# Side-chain chemistry at a minibinder interface with a bacterial thioesterase domain

This site, on a bacterial thioesterase domain-containing protein, posed a problem of mixed chemistry. Exposed hydrophobic side chains lay among polar groups and glycine-rich stretches that offered little except backbone, and a 66-residue helical minibinder had to complement them all. Every structure and binding outcome here was predicted by a model, and none was measured experimentally.

Target sequence: MDTPWPAMEGAHSPFISFIGGRLEEARPGYARISLRGVPALADAWGRMHAGAITAIMDSAVGAALGHLKVQRGRGTAPQATIAMDVSFVAPAASDDELVAEGRVVELDRNVAHGEAELRRRDGSLIARGSFVFVVGEGGRWPRPT

Starting binder sequence: SDYYTEEQVQKLIKQVLEESQNPALRKAVKLLLNGGDPEEIKALLLFLSFDEYVAFKVIYKYVKNR

Here is the predicted structure of the unmutated complex.
Amino acid sequence: MDTPWPAMEGAHSPFISFIGGRLEEARPGYARISLRGVPALADAWGRMHAGAITAIMDSAVGAALGHLKVQRGRGTAPQATIAMDVSFVAPAASDDELVAEGRVVELDRNVAHGEAELRRRDGSLIARGSFVFVVGEGGRWPRPT
Amino acid sequence: SDYYTEEQVQKLIKQVLEESQNPALRKAVKLLLNGGDPEEIKALLLFLSFDEYVAFKVIYKYVKNR
């Protein structure tokens, strides 16, 4: 086996790779991203930063949607997150190992809705959220109006 | 596991080559299909958006496993 390209092996995007996220599984409509906490991800109180939690949840849904688009014959259509709604139900330590699971609930023309949960390795829930994406056509962004 | 039929991947390839507005994506896919230099392909991946990276990864797995 050839040496894997660093950007492709376990990587999802430059930002997710930078914070230490790993794409564990991605398929049409589902994805799972793990995050091992490091001190740089701590908030002012030593907990896992809410922004890091939100980022891997968003990216898990984004990966799920990316693969669903390919399955649906829209693999070149761009996507962008346009809304996030995240509820934090328990704190995580900045050094916890966390797993985000993202799922696409609906893809309807130019809009997709997805949901994610973030849990510790032991399965305890840390956060859940809903995410809305705009999705283009034929390699192009949708026109306004 | 294989989540895509050959037909779906061939459609994706055609869509990239005909519809993508990113020359880096088109070139990376052309090089991959023709057995091009892995280091040149790797450099081009730095210029891909998330969606383009997903498309390339799907095509890469198909080519690797055919």

In the starting model, the binder's fourth helix lay across the target helix bearing Gly62 to Val70 and reached the target's N-terminal loop at Trp5 and Met8. The binder's own N-terminal loop and first helix met the target around Pro28 and from Val70 to Thr76. In each round, a script edited the running best, initially the starting design.

## The binder's third and fourth helices

Asp51→Ser in the binder left predicted binding essentially as it was. The aspartate, in the fourth helix, had formed a salt bridge with target Lys69, packed against Pro78 and Gln79, and hydrogen-bonded to the Gln79 backbone. Serine only grazed these residues, suggesting that a small polar group could serve without the charge. The edit was not retained.

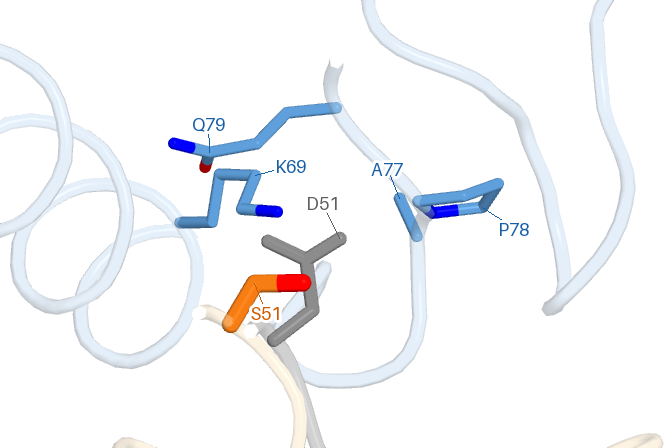
Asp51→Ser near target Lys69, Pro78 and Gln79, with the old side chain gray, the new one orange and target residues blue. Dashes in these pictures mark polar contacts in a single prediction; the text goes by what most predictions agree on, which may be fewer bonds.

Relative to the running best, Lys57→Glu was predicted to bind about equally well. In the same helix, lysine had rested against target Met8, whereas glutamate merely brushed target His67. Neither the positive charge nor that packing appeared essential, and lysine stayed.

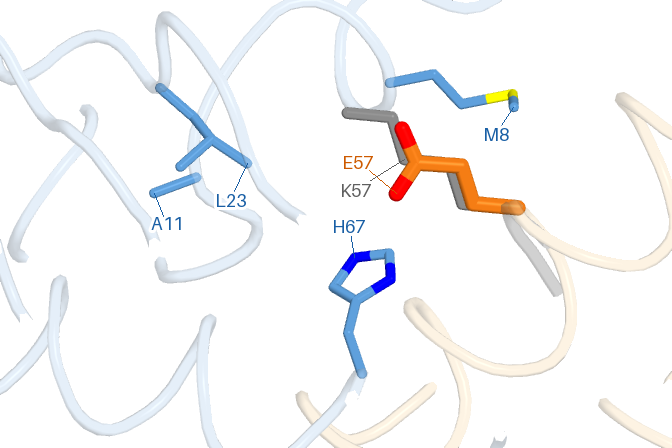
Lys57→Glu with target Met8, Ala11 and His67.

The Lys42→Arg variant's modelled engagement with the target remained steady. This third-helix lysine had no stable partner, while arginine lay against target Trp5. Elsewhere, binder Glu19 lost its hydrogen bond to target Thr76, and binder Asp51 its salt bridge. Gains and losses may have cancelled, and the edit was set aside.

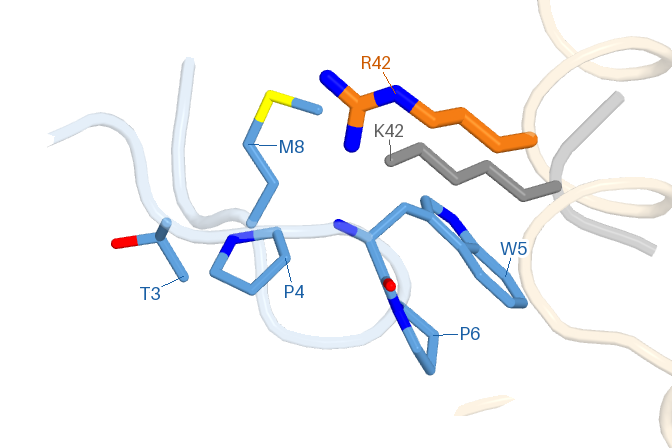
Lys42→Arg with target Pro4, Trp5, Pro6 and Met8.

## The binder's N-terminal loop and first helix

Under Tyr4→Arg, predicted affinity fell steeply. The loop tyrosine had packed against target Pro28, Val70 and Gln71 and hydrogen-bonded to both the side chain and backbone of His67. The arginine variant could not be placed reliably, probably because a flexible cation could not replace a flat ring bearing a hydroxyl. Tyrosine was kept.

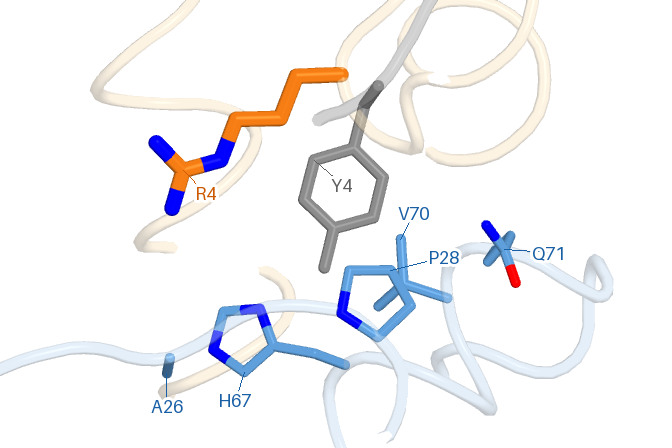
Tyr4→Arg among target Pro28, His67, Val70 and Gln71.

The next round concerned Val16→His, which severely hurt predicted binding and was discarded. This first-helix valine had only skimmed target Thr76, and the variant had no dependable binding geometry. So faint a contact did not explain the loss, although a polar ring might have disturbed the binder's own packing.

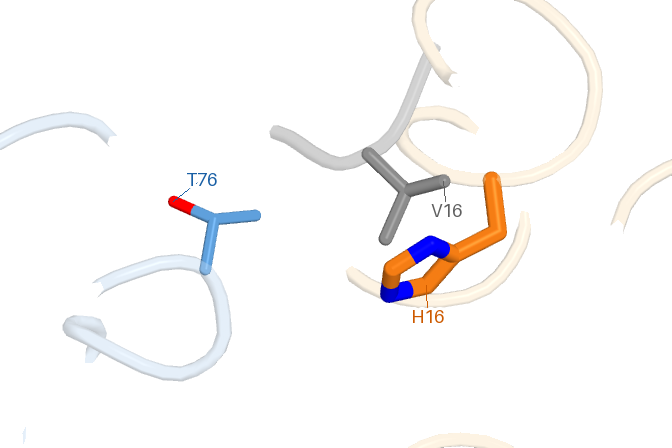
Val16→His beside target Thr76.

The main finding for Tyr3→Arg was a weaker predicted interaction, so it was dropped. The loop tyrosine had lain against target Arg27 and Pro28, but arginine found no lasting partner, perhaps being repelled by Arg27. Binder Gln8 also lost its hydrogen bond to the target's Gln71 backbone, and binder Phe50 and Asp51 lost contacts with target Gln79.

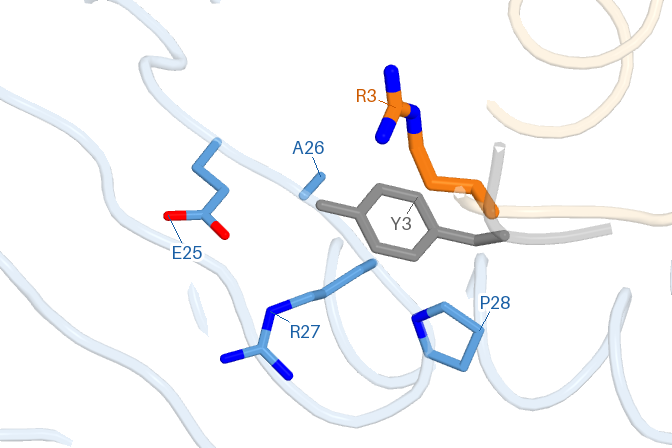
Tyr3→Arg beside target Arg27 and Pro28.

## The approach to the fourth helix

Asp51→Leu in the binder greatly weakened predicted binding and was rejected. Aspartate's contacts with target Lys69 and Gln79 gave way to an uncertain placement of the whole binder. Since serine had been tolerated, lost charge alone was an unlikely cause. A bulkier hydrophobic group probably suited these polar surroundings poorly.

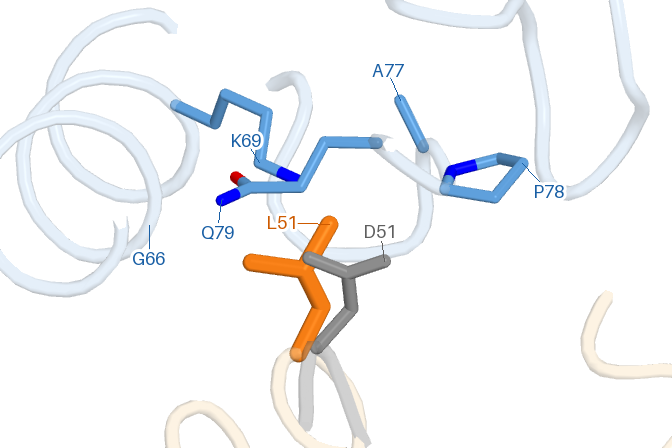
Asp51→Leu laid onto the earlier design's pose, with target Lys69, Pro78 and Gln79.

Compared with the running best, Ser49→Gly was expected to bind far worse. The serine, in the loop just before the fourth helix, had no persistent target contact, yet the glycine variant yielded no trustworthy complex. Contacts offered no explanation, though glycine may have loosened the start of the helix. Serine remained.

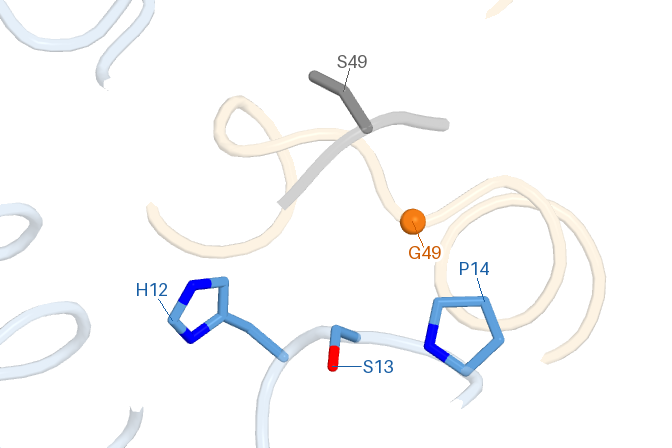
Ser49→Gly near target His12, Ser13 and Pro14.

## The target's Trp5 and Met8 patch

The Phe56→Leu variant's predicted engagement was about unchanged. The fourth-helix phenylalanine had covered target Trp5 and Met8, while leucine reached only Met8. In possible compensation, binder Leu32 packed against Trp5, binder Tyr60 hydrogen-bonded to its backbone, and binder Lys64 formed a salt bridge with target Glu9. The edit was not adopted.

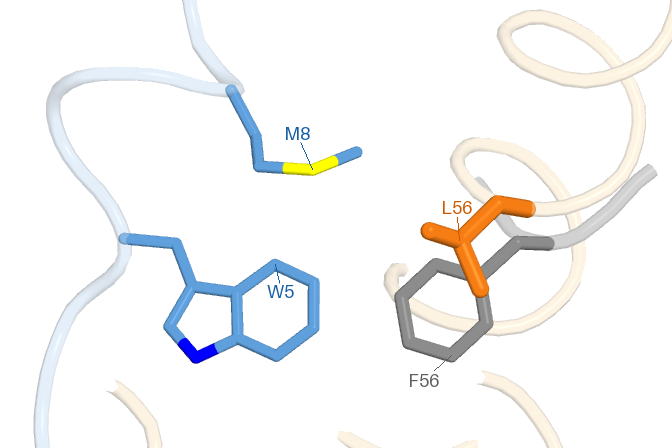
Phe56→Leu against target Trp5 and Met8.

Under Ile41→Val, computed affinity hardly moved. The third-helix isoleucine had made no regular target contact. Valine met target Trp5, but binder Phe56 ceased to do so, apparently trading one hydrophobic contact for another. The running best stood.

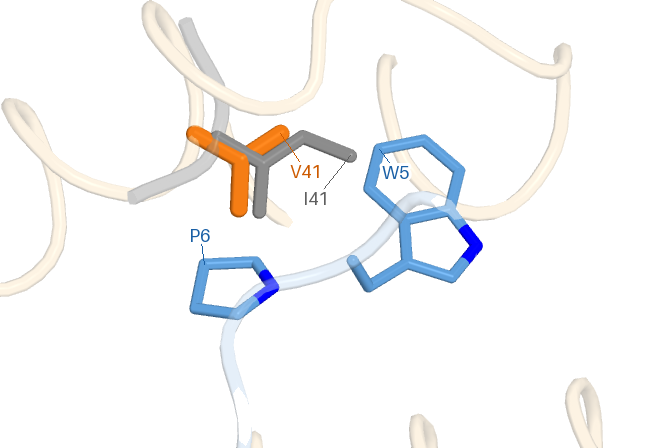
Ile41→Val near target Trp5 and Pro6.

A further round examined Phe56→Trp, which hurt predicted binding and was not kept. Tryptophan held neither of phenylalanine's contacts with target Trp5 and Met8, and binder Lys11 left target Gly73. Given that leucine had been tolerated, the larger ring was probably too bulky to settle here.

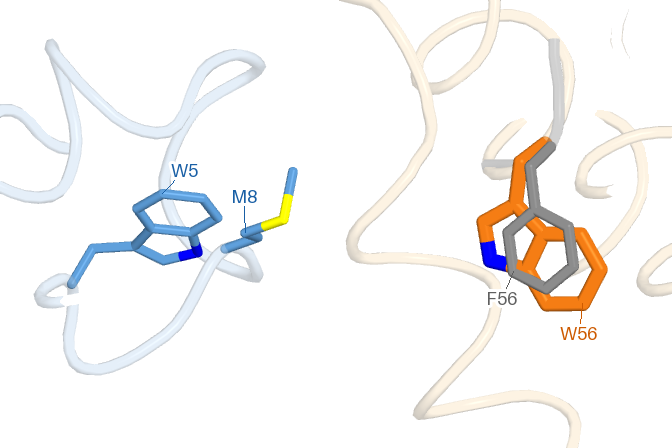
Phe56→Trp with target Trp5 and Met8.

## The target's Gly75 loop and Ser59 region

The notable effect of Ala55→Val was a stronger predicted interaction, making this variant the running best. The fourth-helix alanine had scarcely reached target Gly75, whereas valine packed against it, plausibly filling space beside a residue without a side chain. Binder Val16 and Phe50 gained packing with target Thr76 and Ser59, respectively, while binder Lys11, Phe50 and Asp51 lost it with target Gly73, Gln79 and Pro78.

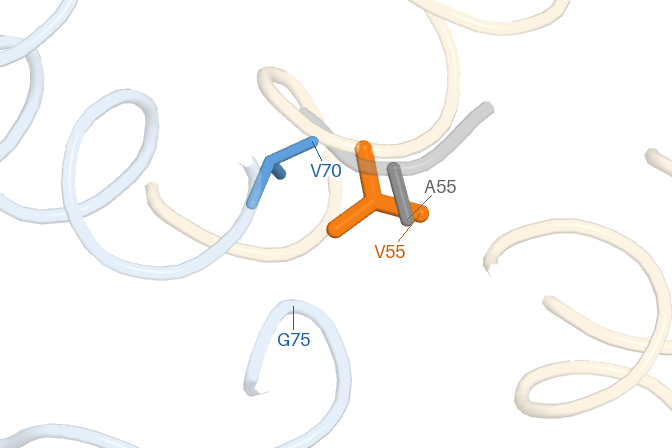
Ala55→Val beside target Val70 and Gly75.

Phe50→Glu in the binder strengthened predicted binding and was carried forward alongside Val55. At the start of the fourth helix, phenylalanine had contacted target His12, Ser13, Ser59, Gly62 and Ala63. Glutamate still packed against His12 and Ser13 and hydrogen-bonded to Ser13 and Ser59, while binder Ile41 gained target Trp5. Satisfying the serine hydroxyls apparently outweighed the like charge of nearby target Asp58.

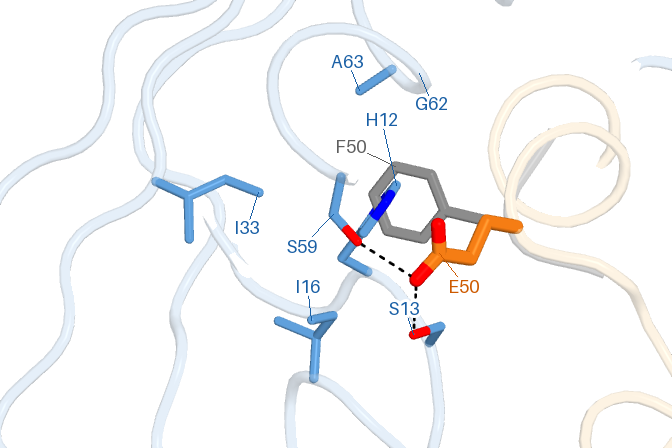
Phe50→Glu among target His12, Ser13, Ser59, Gly62 and Ala63.

Against this running best, Tyr3→Trp + Lys11→Asn + Val55→His was predicted to bind far worse, and none was retained. Binder Trp3 preserved the packing against target Arg27 and Pro28, and binder Asn11 gave up a marginal contact with target Gly73. Binder His55 still packed against target Gly75 and added a hydrogen bond to its backbone, while binder Gln15 replaced Val16 against target Thr76. These modest changes did not explain the decline, and no single edit could be blamed.

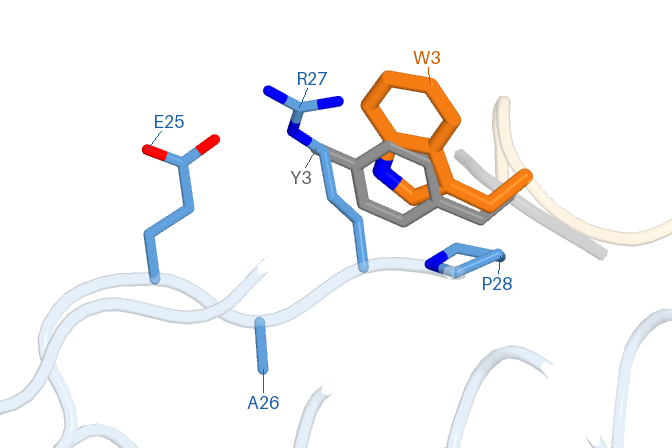
Tyr3→Trp, one of this round's edits, beside target Arg27 and Pro28.

The Glu50→Ala variant's modelled engagement faded, so glutamate stayed. Alanine barely reached target His12 and Ser13 and could not hydrogen-bond to the serines. Binder Val54 and Tyr60 also lost their packing with target Ala63 and Met8, respectively. Glutamate's advantage thus seemed to lie in its polar contacts, beyond mere removal of the ring.

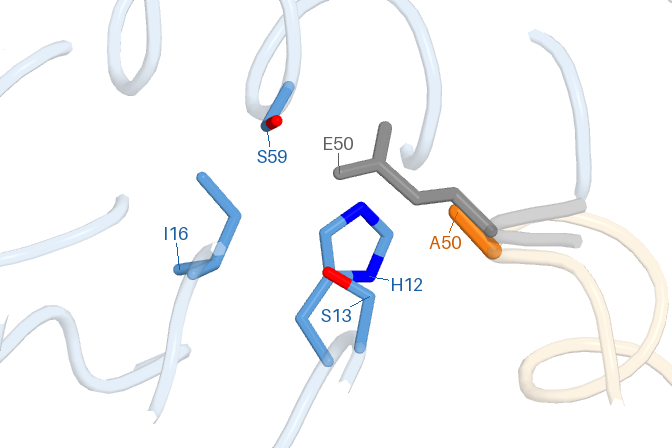
Glu50→Ala with target His12, Ser13 and Ser59.

Under Asp51→Leu, now on the background of Glu50 and Val55, predicted affinity dropped sharply, and the edit was again rejected. Leucine packed against target Lys69, Pro78 and Gln79 but formed neither the salt bridge nor the backbone hydrogen bond, and binder Val55 lost target Gly75. It probably covered polar groups without satisfying them, a cost that the smaller, polar serine could avoid.

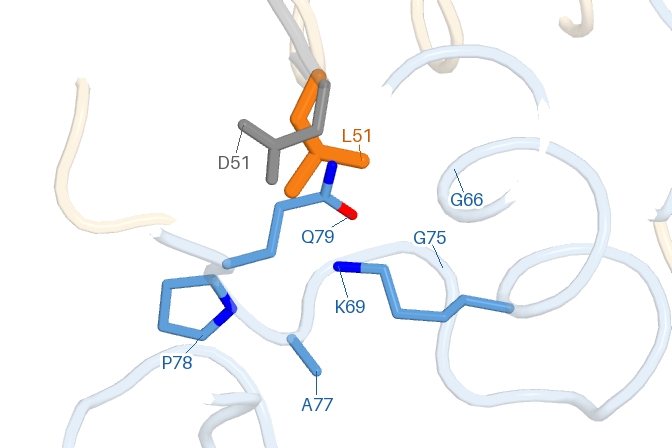
Asp51→Leu among target Lys69, Gly75, Pro78 and Gln79.

## The target's N-terminal loop and adjoining serines

The following round combined Asp2→Lys + Tyr53→Phe + Tyr60→Trp, which helped predicted binding and gave a new running best. Binder position 2 had no stable target contact either way. In the fourth helix, Phe53 kept target Ala11, His12 and Ser13 and exchanged Pro14 for Trp5 and Met8, while Trp60 kept Met8 but lost Trp5. Binder Leu46 replaced Ile41 against target Trp5, and binder Lys64 formed a salt bridge with target Glu9. Better hydrophobic coverage was a plausible cause, but no edit's contribution was isolated.

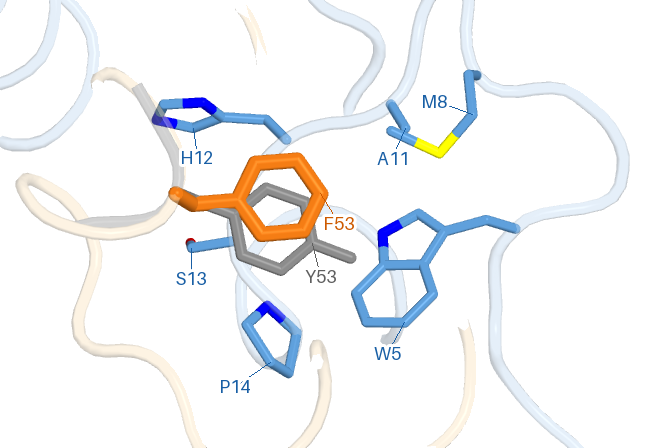
Tyr53→Phe, one of this round's edits, with target Trp5, Met8, His12 and Ser13.

The result of Glu50→Phe was a much weaker predicted interaction, and the reversion was discarded. The ring packed against target His12, Gly62, Ala63 and Gln79 but sacrificed the hydrogen bond to Ser59. Binder Asp51 and Trp60 gained contacts with target Pro78 and Trp5, while binder Leu46, Phe53 and Val54 lost theirs with target Trp5, Ser13 and Ala63. This supported the inference that position 50 benefited more from hydrogen bonding than from bulk.

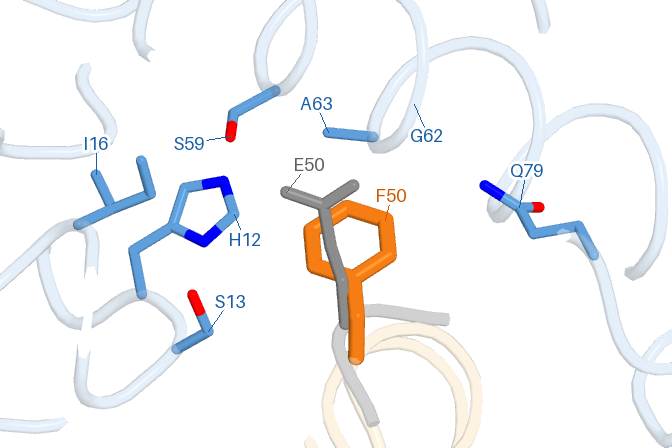
Glu50→Phe among target His12, Ser59, Gly62, Ala63 and Gln79.

## What the target asks of a binder

The best design overall carried Asp2→Lys + Phe50→Glu + Tyr53→Phe + Ala55→Val + Tyr60→Trp. It was predicted to bind far better than the starting design, with a confidently modelled interface.

Final binder sequence: SKYYTEEQVQKLIKQVLEESQNPALRKAVKLLLNGGDPEEIKALLLFLSEDEFVVFKVIWKYVKNR

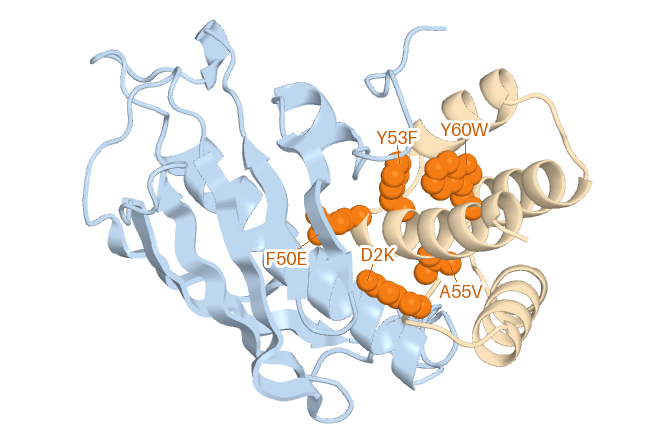
The final complex, with the target pale blue, the binder pale orange and side chains that differ from the start as orange spheres.

The predictions favored tyrosine over arginine at binder positions 3 and 4, against target Arg27, Pro28 and His67. In the fourth helix, they favored glutamate at 50 to hydrogen-bond with target Ser59, aspartate or serine at 51 near target Lys69 and Gln79, and valine at 55 against target Gly75. Target Trp5 and Met8 were covered by hydrophobic side chains at binder positions 45, 46, 53, 56 and 60, although Phe53 and Trp60 were supported only jointly with Lys2.

The predictions also disfavored phenylalanine or alanine at binder position 50, leucine at 51 and tryptophan at 56. Histidine at 16 and glycine at 49 were very costly even though the original residues had little or no target contact. Overall, the models favored polar partners for the target's hydroxyl and backbone groups near Ser59 and Gln79, and suitably sized hydrophobic groups over its nonpolar patches.